# Designing a nanobody against bacterial ribosomal protein uL29

Target, large ribosomal subunit protein uL29: MKASELRAKDVAALEQEVKDLLKAHFGLRMQKGTQQLGNTASLRLTRRDIARAKTILAEKKKGAAQ

Starting nanobody, numbered sequentially along the chain: QVQLVESGGGLVQPGGSLRLSCAASGSFDSIDIMGWYRQAPGEQRESVASMILNSPPEYADSVKGRFTISRDNAKNTVALQMNSLKPEDTAVYYCHAFVRHRGEMNDYWGQGTQVTVSS

The two are predicted to dock like this:
């Protein structure tokens, strides 16, 4: 998901998106018996999406606390 | 770098209890998932219990009602209270964490602690 799409979400929606992404990452980890290469790429993409979403969430919370 | 240090494993009789603890140390911004996995000899590592942020804990069906996971975010620790232990619970138990540091997310694992349930 692009940063612009994440920035368009309000705080509540973005908090839910972070939860959904974390659950997706956990689900990929539970598929350990599934062969390797597709899960590895998906784990990397999910990690990047989570990192981006959490950064944007922190920025929104900082602005809202003003 | 994050290190996970487990403690609390050991030998216990069937029906007994153990409490596992895991502490995260090192440099990190947040720990978004903490949990426990286990691996019995000749088997695949399986999820036992996990906490994702402040969501309700998730448990494997085989341990529901007997195991309780709890987390202390201030101390970056996770504990697993294991009650009504069965021989089938015998395994090496691994602490797991999914950690944010310097804008990146990574998985970390402990070295494992042995739990043996035998009369």
């Amino acid at each position: 998901m692009k940063a612009s799409e994440l920035r368009a979400k309000d705080v509540a929606a973005l908090e839910q998106e972070v939860k959904d992404l974390l659950k997706a990452h956990f689900g990929l980890r539970m598929q350990k018996g599934t062969q390797q290469l597709g899960n590895t790429a998906s784990l990397r993409l999910t990690r990047r999406d989570i990192a981006r979403a959490k950064t944007i969430l922190a920025e929104k919370k900082k602005g809202a606390a003003q | 770098q994050v290190q996970l240090v487990e403690s609390g494993g050991g030998l216990v009789q069937p029906g007994g209890s153990l409490r596992l603890s895991c502490a995260a140390s090192g440099s990190f911004d947040s720990i978004d998932i903490m949990g426990w996995y286990r691996q019995a000899p000749g088997e695949q590592r399986e999820s036992v219990a996990s906490m994702i942020l402040n969501s309700p804990p998730e448990y494997a069906d085989s341990v529901k009602g007997r195991f309780t996971i709890s987390r202390d975010n201030a101390k970056n620790t996770v504990a697993l209270q294991m009650n009504s232990l069965k021989p089938e619970d015998t395994a090496v138990y691994y602490c797991h964490a999914f950690v944010r540091h310097r804008g990146e997310m990574n998985d970390y694992w402990g070295q494992g602690t042995q739990v043996t349930v035998s009369s």

All structures and binding effects here are computed predictions, and none has been measured.

## Round 1: p.Ser30Trp/p.Asp32Glu/p.Ile33Val/p.Asp107Gln

The p.Ser30Trp/p.Asp32Glu/p.Ile33Val/p.Asp107Gln variant is predicted to lose affinity relative to the starting design, which remains the current lead. The first three mutations reshape CDR1, and the fourth removes a negative charge from CDR3. Neither design docks in a reliable way, so there are no contacts to compare, and no single mutation can take the blame.

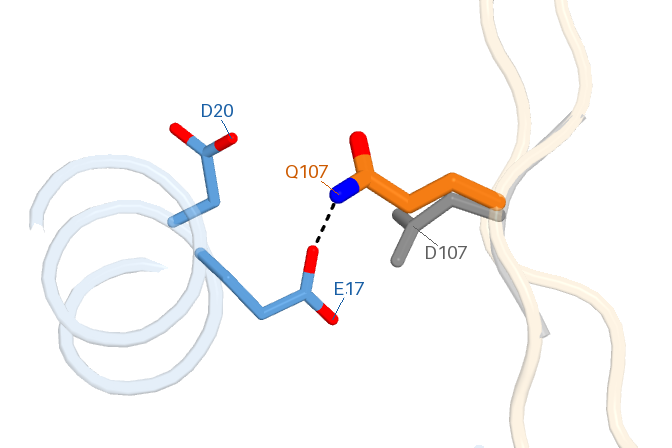
Close-up of p.Asp107Gln near target Glu17 and Asp20, with the old binder laid onto the new pose, the old side chain gray, the new one orange and target residues blue. Each close-up shows one of several predicted models, with close polar atoms joined by dashes; the discussion ignores those that don't recur across predictions.

## Round 2: p.Asp32Leu

Introduced into this binder, p.Asp32Leu is a predicted setback for binding. It replaces a CDR1 carboxylate with a hydrophobic branch. The binding geometry is uncertain before and after, so I can't tie the loss to a contact. Asp32 stays.

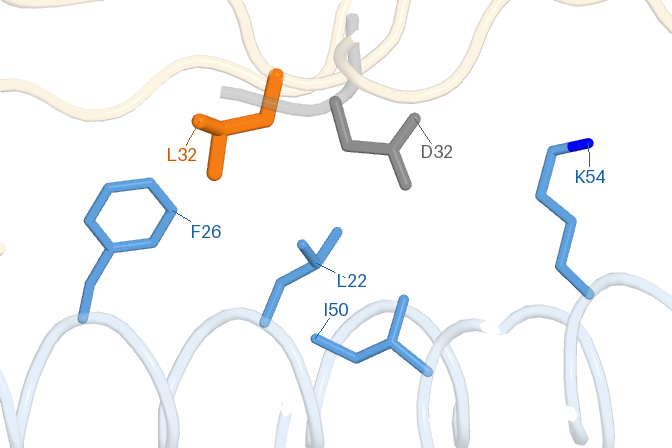
Close-up of p.Asp32Leu with target Leu22, Phe26, Ile50 and Lys54.

## Round 3: p.Glu58Tyr

p.Glu58Tyr is computed to be unfavorable for binding and is set aside. Tyrosine gives CDR2 an aromatic surface in place of a negative charge, but the nanobody still finds no convincing place on the target.

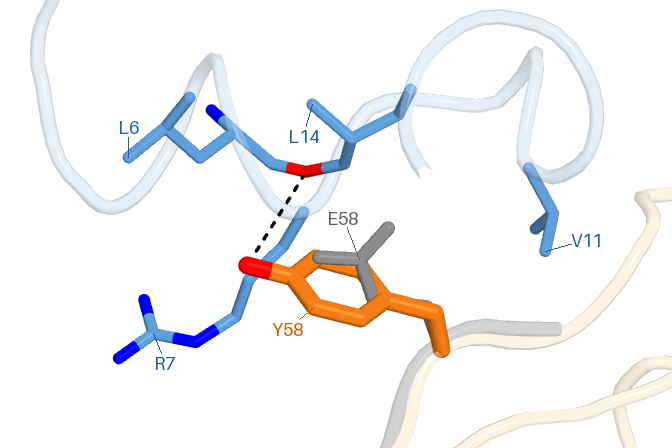
Close-up of p.Glu58Tyr with target Leu6, Arg7, Val11 and Leu14, the old binder laid onto the new pose.

## Round 4: p.Phe98Met

For the p.Phe98Met variant, we'd expect weaker binding than the current lead's. This CDR3 position stays hydrophobic but trades a rigid ring for a flexible chain. With neither complex reliably modelled, the cause is open. Phe98 is kept.

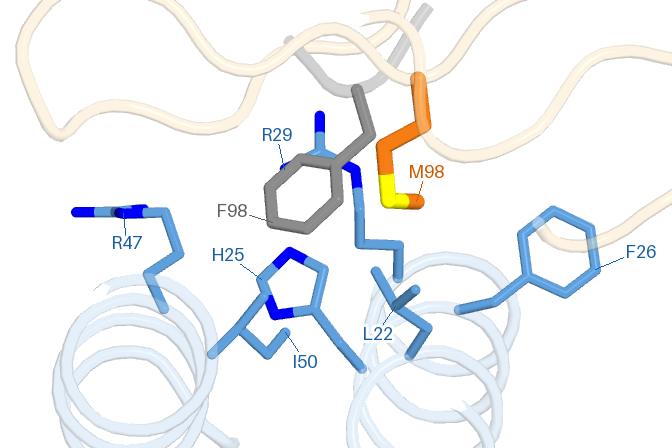
Close-up of p.Phe98Met with target Leu22, His25, Phe26, Arg29, Arg47 and Ile50.

## Round 5: p.Ile52Tyr

With p.Ile52Tyr, predicted affinity is lower than the current lead's. A compact, branched CDR2 side chain becomes a bulky phenol. Docking remains unresolved, so there are no contacts to explain the drop, and Ile52 stays.

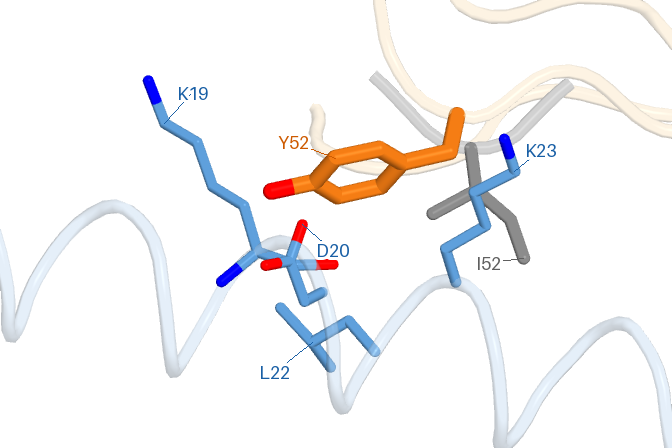
Close-up of p.Ile52Tyr with target Lys19, Asp20, Leu22 and Lys23, the old binder laid onto the new pose.

## Round 6: p.Phe98Glu

The p.Phe98Glu variant is predicted to lose affinity. Like methionine, glutamate removes the CDR3 ring, and it also adds a charge. The shared result hints that the ring is useful, though no dependable structure backs that up. The starting design is still the lead.

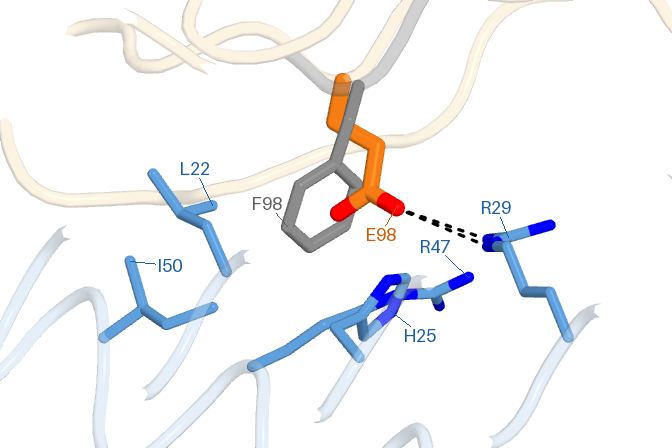
Close-up of p.Phe98Glu with target Leu22, His25, Arg29, Arg47 and Ile50.

## Round 7: p.Ser50Thr/p.Glu58Tyr/p.Gly103Arg/p.Asn106Arg

Introduced together, p.Ser50Thr/p.Glu58Tyr/p.Gly103Arg/p.Asn106Arg are a large improvement in predicted binding, and all four go into the new lead. The nanobody now has a well-defined position on the target's helices. In CDR2, Thr50 rests against target Phe26, while Tyr58 lies against target Phe26 and Met30. In CDR3, Arg103 just grazes target Ala51 and Thr55, and Arg106 has no consistent partner.

A methyl group and an aromatic ring plausibly suit the hydrophobic patch around target Phe26. But p.Glu58Tyr alone was unfavorable in round 3, so the credit belongs to the combination.

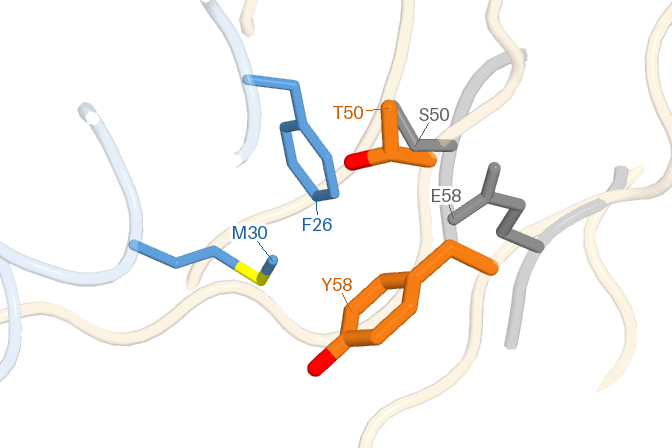
Close-up of p.Glu58Tyr and p.Ser50Thr with target Phe26 and Met30.

## Round 8: p.Leu53Asp/p.Ser55Lys/p.Met105Phe/p.Asp107Pro

p.Leu53Asp/p.Ser55Lys/p.Met105Phe/p.Asp107Pro is computed to be strongly unfavorable for binding, and the current lead stands. In the lead's CDR2, Leu53 contacts target Lys19 and Leu22, and Ser55 brushes target Lys19 and Lys23. In its CDR3, Met105 nestles against target Arg47, Ile50 and Ala51, and Asp107 forms a salt bridge with target Arg29.

The variant no longer docks reliably. It puts a charge on a hydrophobic contact, a lysine beside lysines, a rigid ring in place of an adaptable chain, and a proline where the salt bridge was. Any of these could hurt, and this round can't separate them.

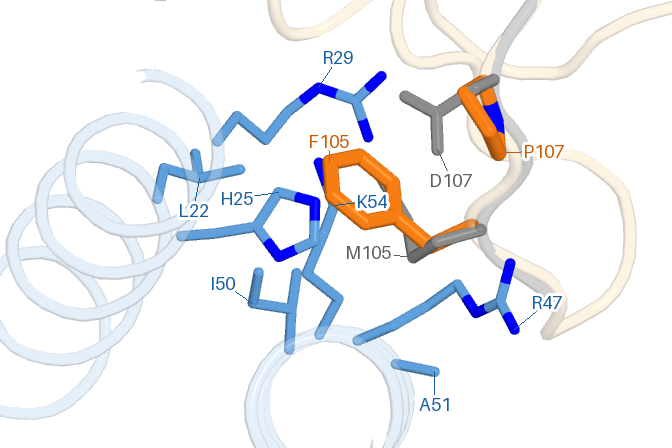
Close-up of p.Met105Phe and p.Asp107Pro with target Leu22, His25, Arg29, Arg47, Ile50, Ala51 and Lys54, the variant laid onto the earlier pose.

## Round 9: p.Ile52Met

For the p.Ile52Met variant, we'd expect much weaker binding than the current lead's. Ile52 in CDR2 fits against target Leu22, Lys23 and Phe26, and with methionine the defined binding mode disappears. Tyrosine also fared worse here, so I'd infer that the compact, branched shape matters as well as hydrophobicity. Ile52 is retained.

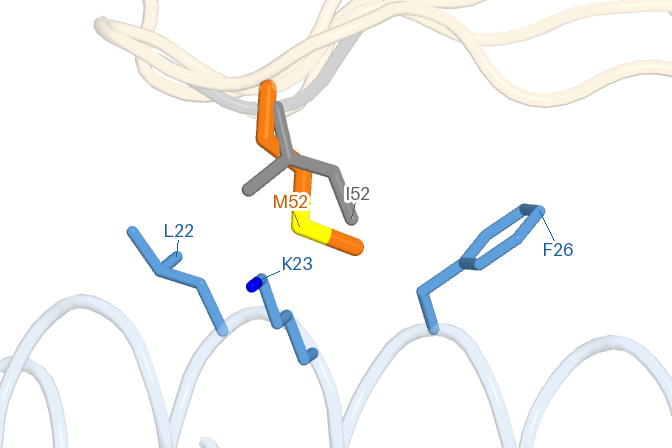
Close-up of p.Ile52Met with target Leu22, Lys23 and Phe26, the variant laid onto the earlier pose.

## Round 10: p.Phe98Gly

With p.Phe98Gly, predicted affinity is far lower. The lead's Phe98 ring sits among target Leu22, His25, Arg47 and Ile50. Glycine removes that whole surface and may loosen CDR3, and the complex becomes uncertain. Together with the methionine and glutamate results, this suggests the site wants a large, flat hydrophobic group. Phe98 stays.

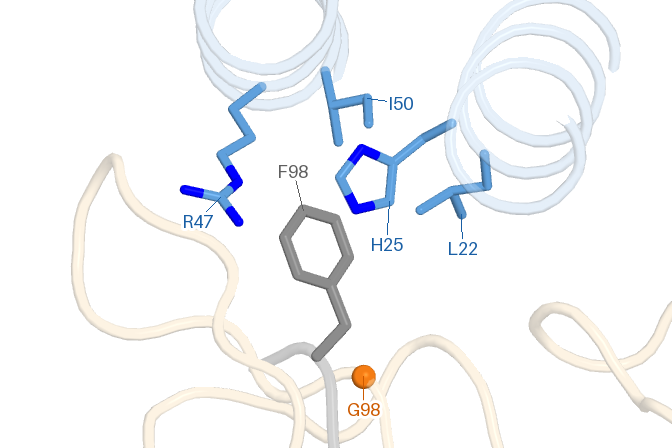
Close-up of p.Phe98Gly with target Leu22, His25, Arg47 and Ile50.

## Round 11: p.Ser55Glu

The p.Ser55Glu variant is predicted to gain affinity and becomes the current lead. The CDR2 serine made only glancing contact with target Lys19 and Lys23. Glutamate lies against both and forms salt bridges with them. These lysines are one helical turn apart, so a carboxylate is well placed to share them, which probably explains the gain.

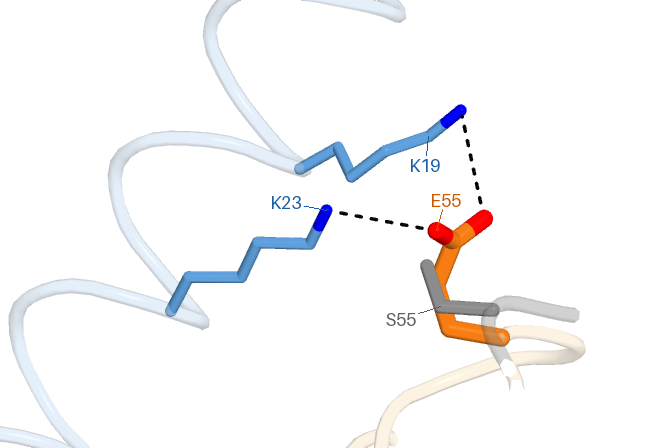
Close-up of p.Ser55Glu with target Lys19 and Lys23.

## Round 12: p.Arg100Phe

Introduced into this binder, p.Arg100Phe is a large improvement in predicted binding and is carried forward. Arg100 in CDR3 lay against target Lys54 and hydrogen-bonded to target Thr55 and the backbone of target Ala51. Phenylalanine gives up those hydrogen bonds but keeps the Lys54 contact, and framework Tyr37 now meets target Arg29.

A likely reason for the gain is that a ring suits the lysine's long aliphatic stem, without setting another positive charge beside it. Hydrogen bonds don't automatically make a side chain the better choice.

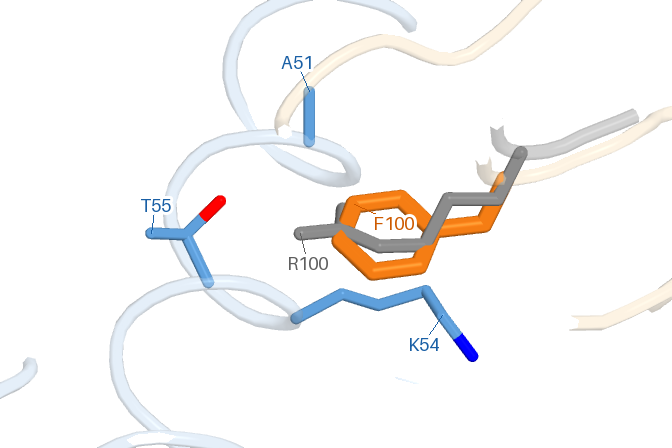
Close-up of p.Arg100Phe with target Ala51, Lys54 and Thr55.

## Round 13: p.Thr50Asn

p.Thr50Asn is computed to be neutral for binding, so the lead keeps Thr50. Either side chain contacts target Phe26 from CDR2. Elsewhere, binder Asp107 gains a salt bridge with target Arg47, while framework Tyr37 and Ser47 lose touch with target Arg29 and Phe26, respectively. These shifts may offset each other, and threonine's methyl group seems dispensable.

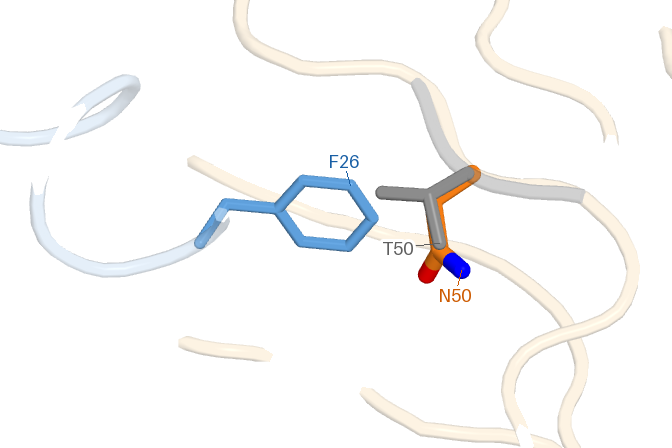
Close-up of p.Thr50Asn with target Phe26.

## Round 14: p.Asp107Glu

For the p.Asp107Glu variant, we'd expect much weaker binding than the current lead's. Asp107 in CDR3 pairs with target Arg29, whereas Glu107 has no lasting target contact and the nanobody docks differently. The charge is unchanged, so the extra methylene presumably spoils the geometry of the salt bridge or the loop. Asp107 is kept.

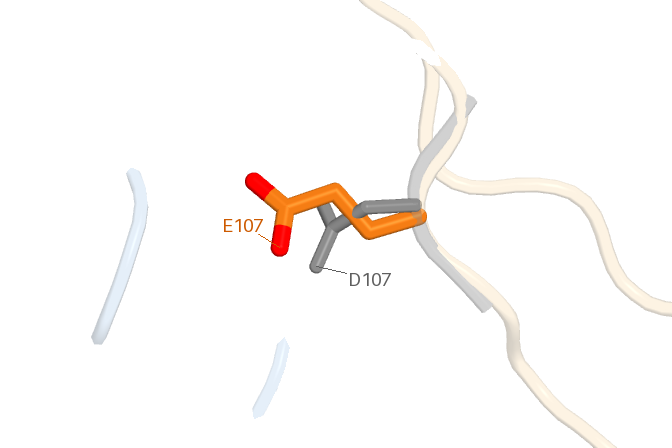
Close-up of p.Asp107Glu, the old binder laid onto the new pose, with no target residue near enough to draw.

## Round 15: p.Arg103Thr

With p.Arg103Thr, predicted affinity is similar to the current lead's. By now Arg103 in CDR3 leans on target Thr55 and forms a salt bridge with target Glu59. Threonine only skims target Ala51 and Thr55, and the contact between binder Tyr37 and target Arg29 goes too. Neither that contact nor the salt bridge appears to contribute much. The lead is unchanged.

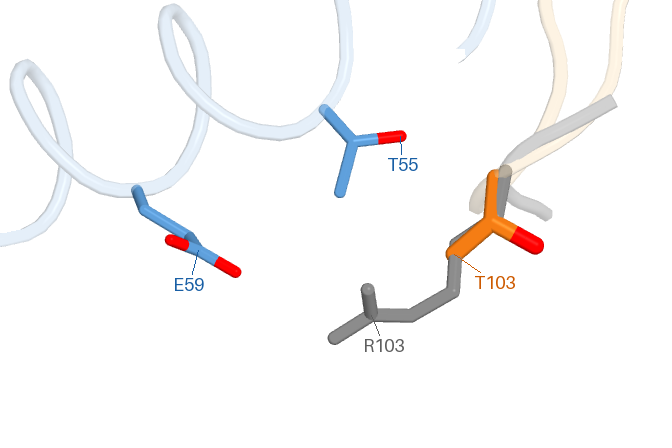
Close-up of p.Arg103Thr with target Thr55 and Glu59.

## Round 16: p.Phe100Leu

The p.Phe100Leu variant is predicted to lose affinity, so Phe100 stays. Leucine still touches target Lys54, but the hydrogen bond from binder Ser30 to that lysine is lost. So are binder Tyr37's contact with target Arg29 and binder Arg103's salt bridge with target Glu59. Those last losses were tolerated in round 15, so I suspect a flat ring simply supports the region around Lys54 better than a branched chain does.

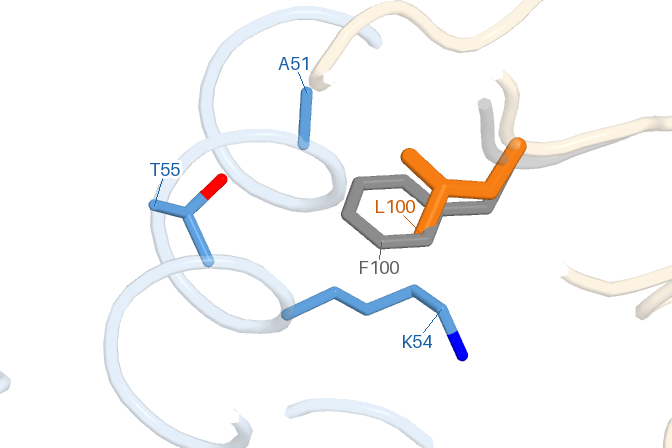
Close-up of p.Phe100Leu with target Ala51, Lys54 and Thr55.

## Round 17: p.Glu55Asp

Introduced into this binder, p.Glu55Asp is a neutral change for predicted binding, and Glu55 is retained. The shorter side chain no longer lies along target Lys23, but it keeps the salt bridges to both Lys19 and Lys23. Charge seems to matter more than length here, unlike at binder position 107, perhaps because flexible lysines can adjust their reach.

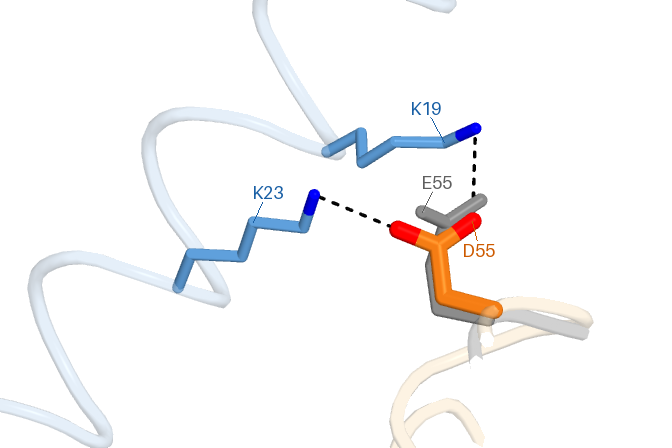
Close-up of p.Glu55Asp with target Lys19 and Lys23.

## Round 18: p.Asp32Ser

p.Asp32Ser is computed to be neutral for binding, leaving the lead as it is. Asp32 in CDR1 touches target Leu22 and Lys54 and forms a salt bridge with the lysine. Serine keeps only the Leu22 contact, and binder Tyr37 comes away from target Arg29.

In possible compensation, binder His96 hydrogen-bonds to target Arg29, binder Phe100 reaches target Thr55, and binder Met105 reaches target Lys54. Given leucine's result in the uncertain round 2 complex, small and polar may be what suits this position.

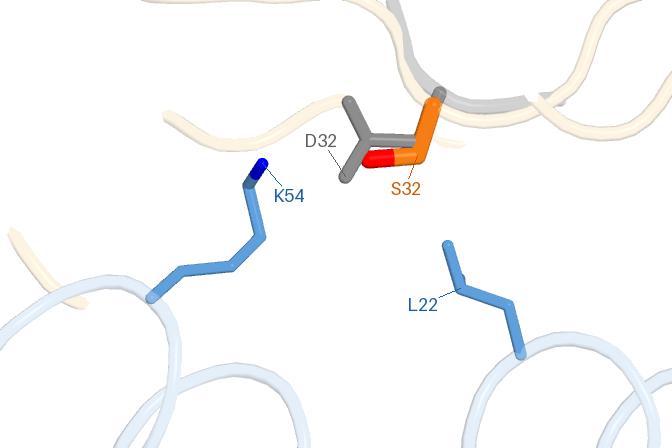
Close-up of p.Asp32Ser with target Leu22 and Lys54.

## Round 19: p.Phe100Tyr

For the p.Phe100Tyr variant, we'd expect binding on par with the current lead's, so it isn't adopted. Tyrosine keeps the ring against target Lys54 and adds a hydrogen bond to target Thr55. Binder Tyr37 and Arg103 lose their links to target Arg29 and Glu59, respectively. Both aromatic residues do better here than arginine or leucine, which points to the ring as the useful feature.

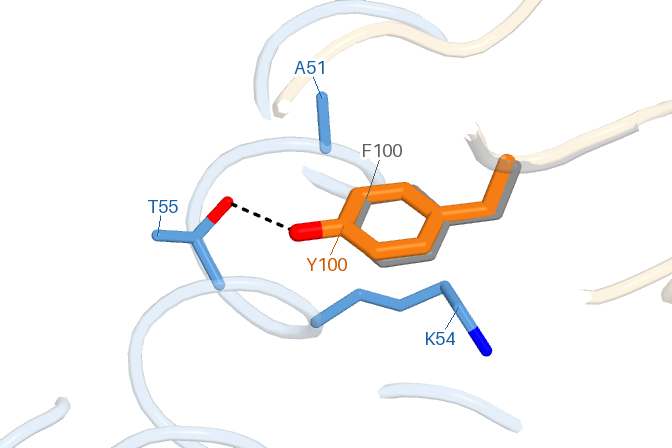
Close-up of p.Phe100Tyr with target Ala51, Lys54 and Thr55.

## The best design and what uL29 wants from a binder

The best design is the round 12 lead, carrying p.Ser50Thr/p.Ser55Glu/p.Glu58Tyr/p.Arg100Phe/p.Gly103Arg/p.Asn106Arg. It has a confidently modelled interface and is predicted to bind far better than the starting nanobody.

Its sequence: QVQLVESGGGLVQPGGSLRLSCAASGSFDSIDIMGWYRQAPGEQRESVATMILNEPPYYADSVKGRFTISRDNAKNTVALQMNSLKPEDTAVYYCHAFVFHRREMRDYWGQGTQVTVSS

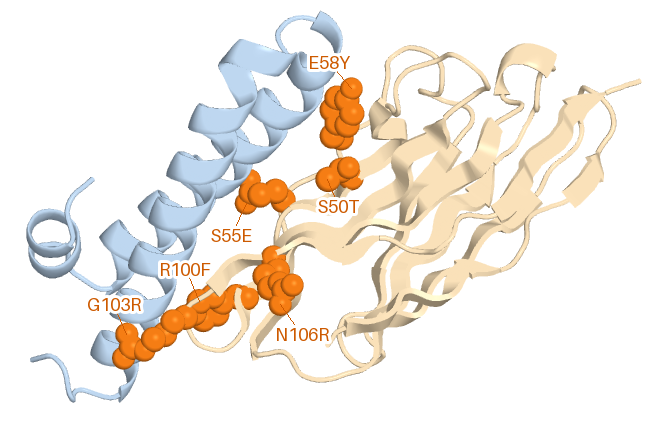
The whole final complex, with the target pale blue, the binder pale orange and side chains that differ from the start shown as orange spheres.

The predictions favor a close hydrophobic fit around target Leu22, Phe26 and Ile50. That means a branched isoleucine at binder position 52 and a phenylalanine at 98, with either phenylalanine or tyrosine at 100 against target Lys54. Binder Ile33, Leu53, Tyr58 and Met105 extend this surface, though their individual contributions to this interface were never isolated.

Around that core, the predictions favor acidic side chains facing the target's basic ones. Binder position 55 takes either glutamate or aspartate for target Lys19 and Lys23, while position 107 prefers aspartate for target Arg29. There is more freedom at binder positions 32, 50 and 103, where serine, asparagine and threonine, respectively, are each tolerated.

The changes to avoid, on these predictions, are removing the ring at binder position 98 or 100, replacing Ile52 with a longer or bulkier residue, and lengthening Asp107, even with its charge preserved.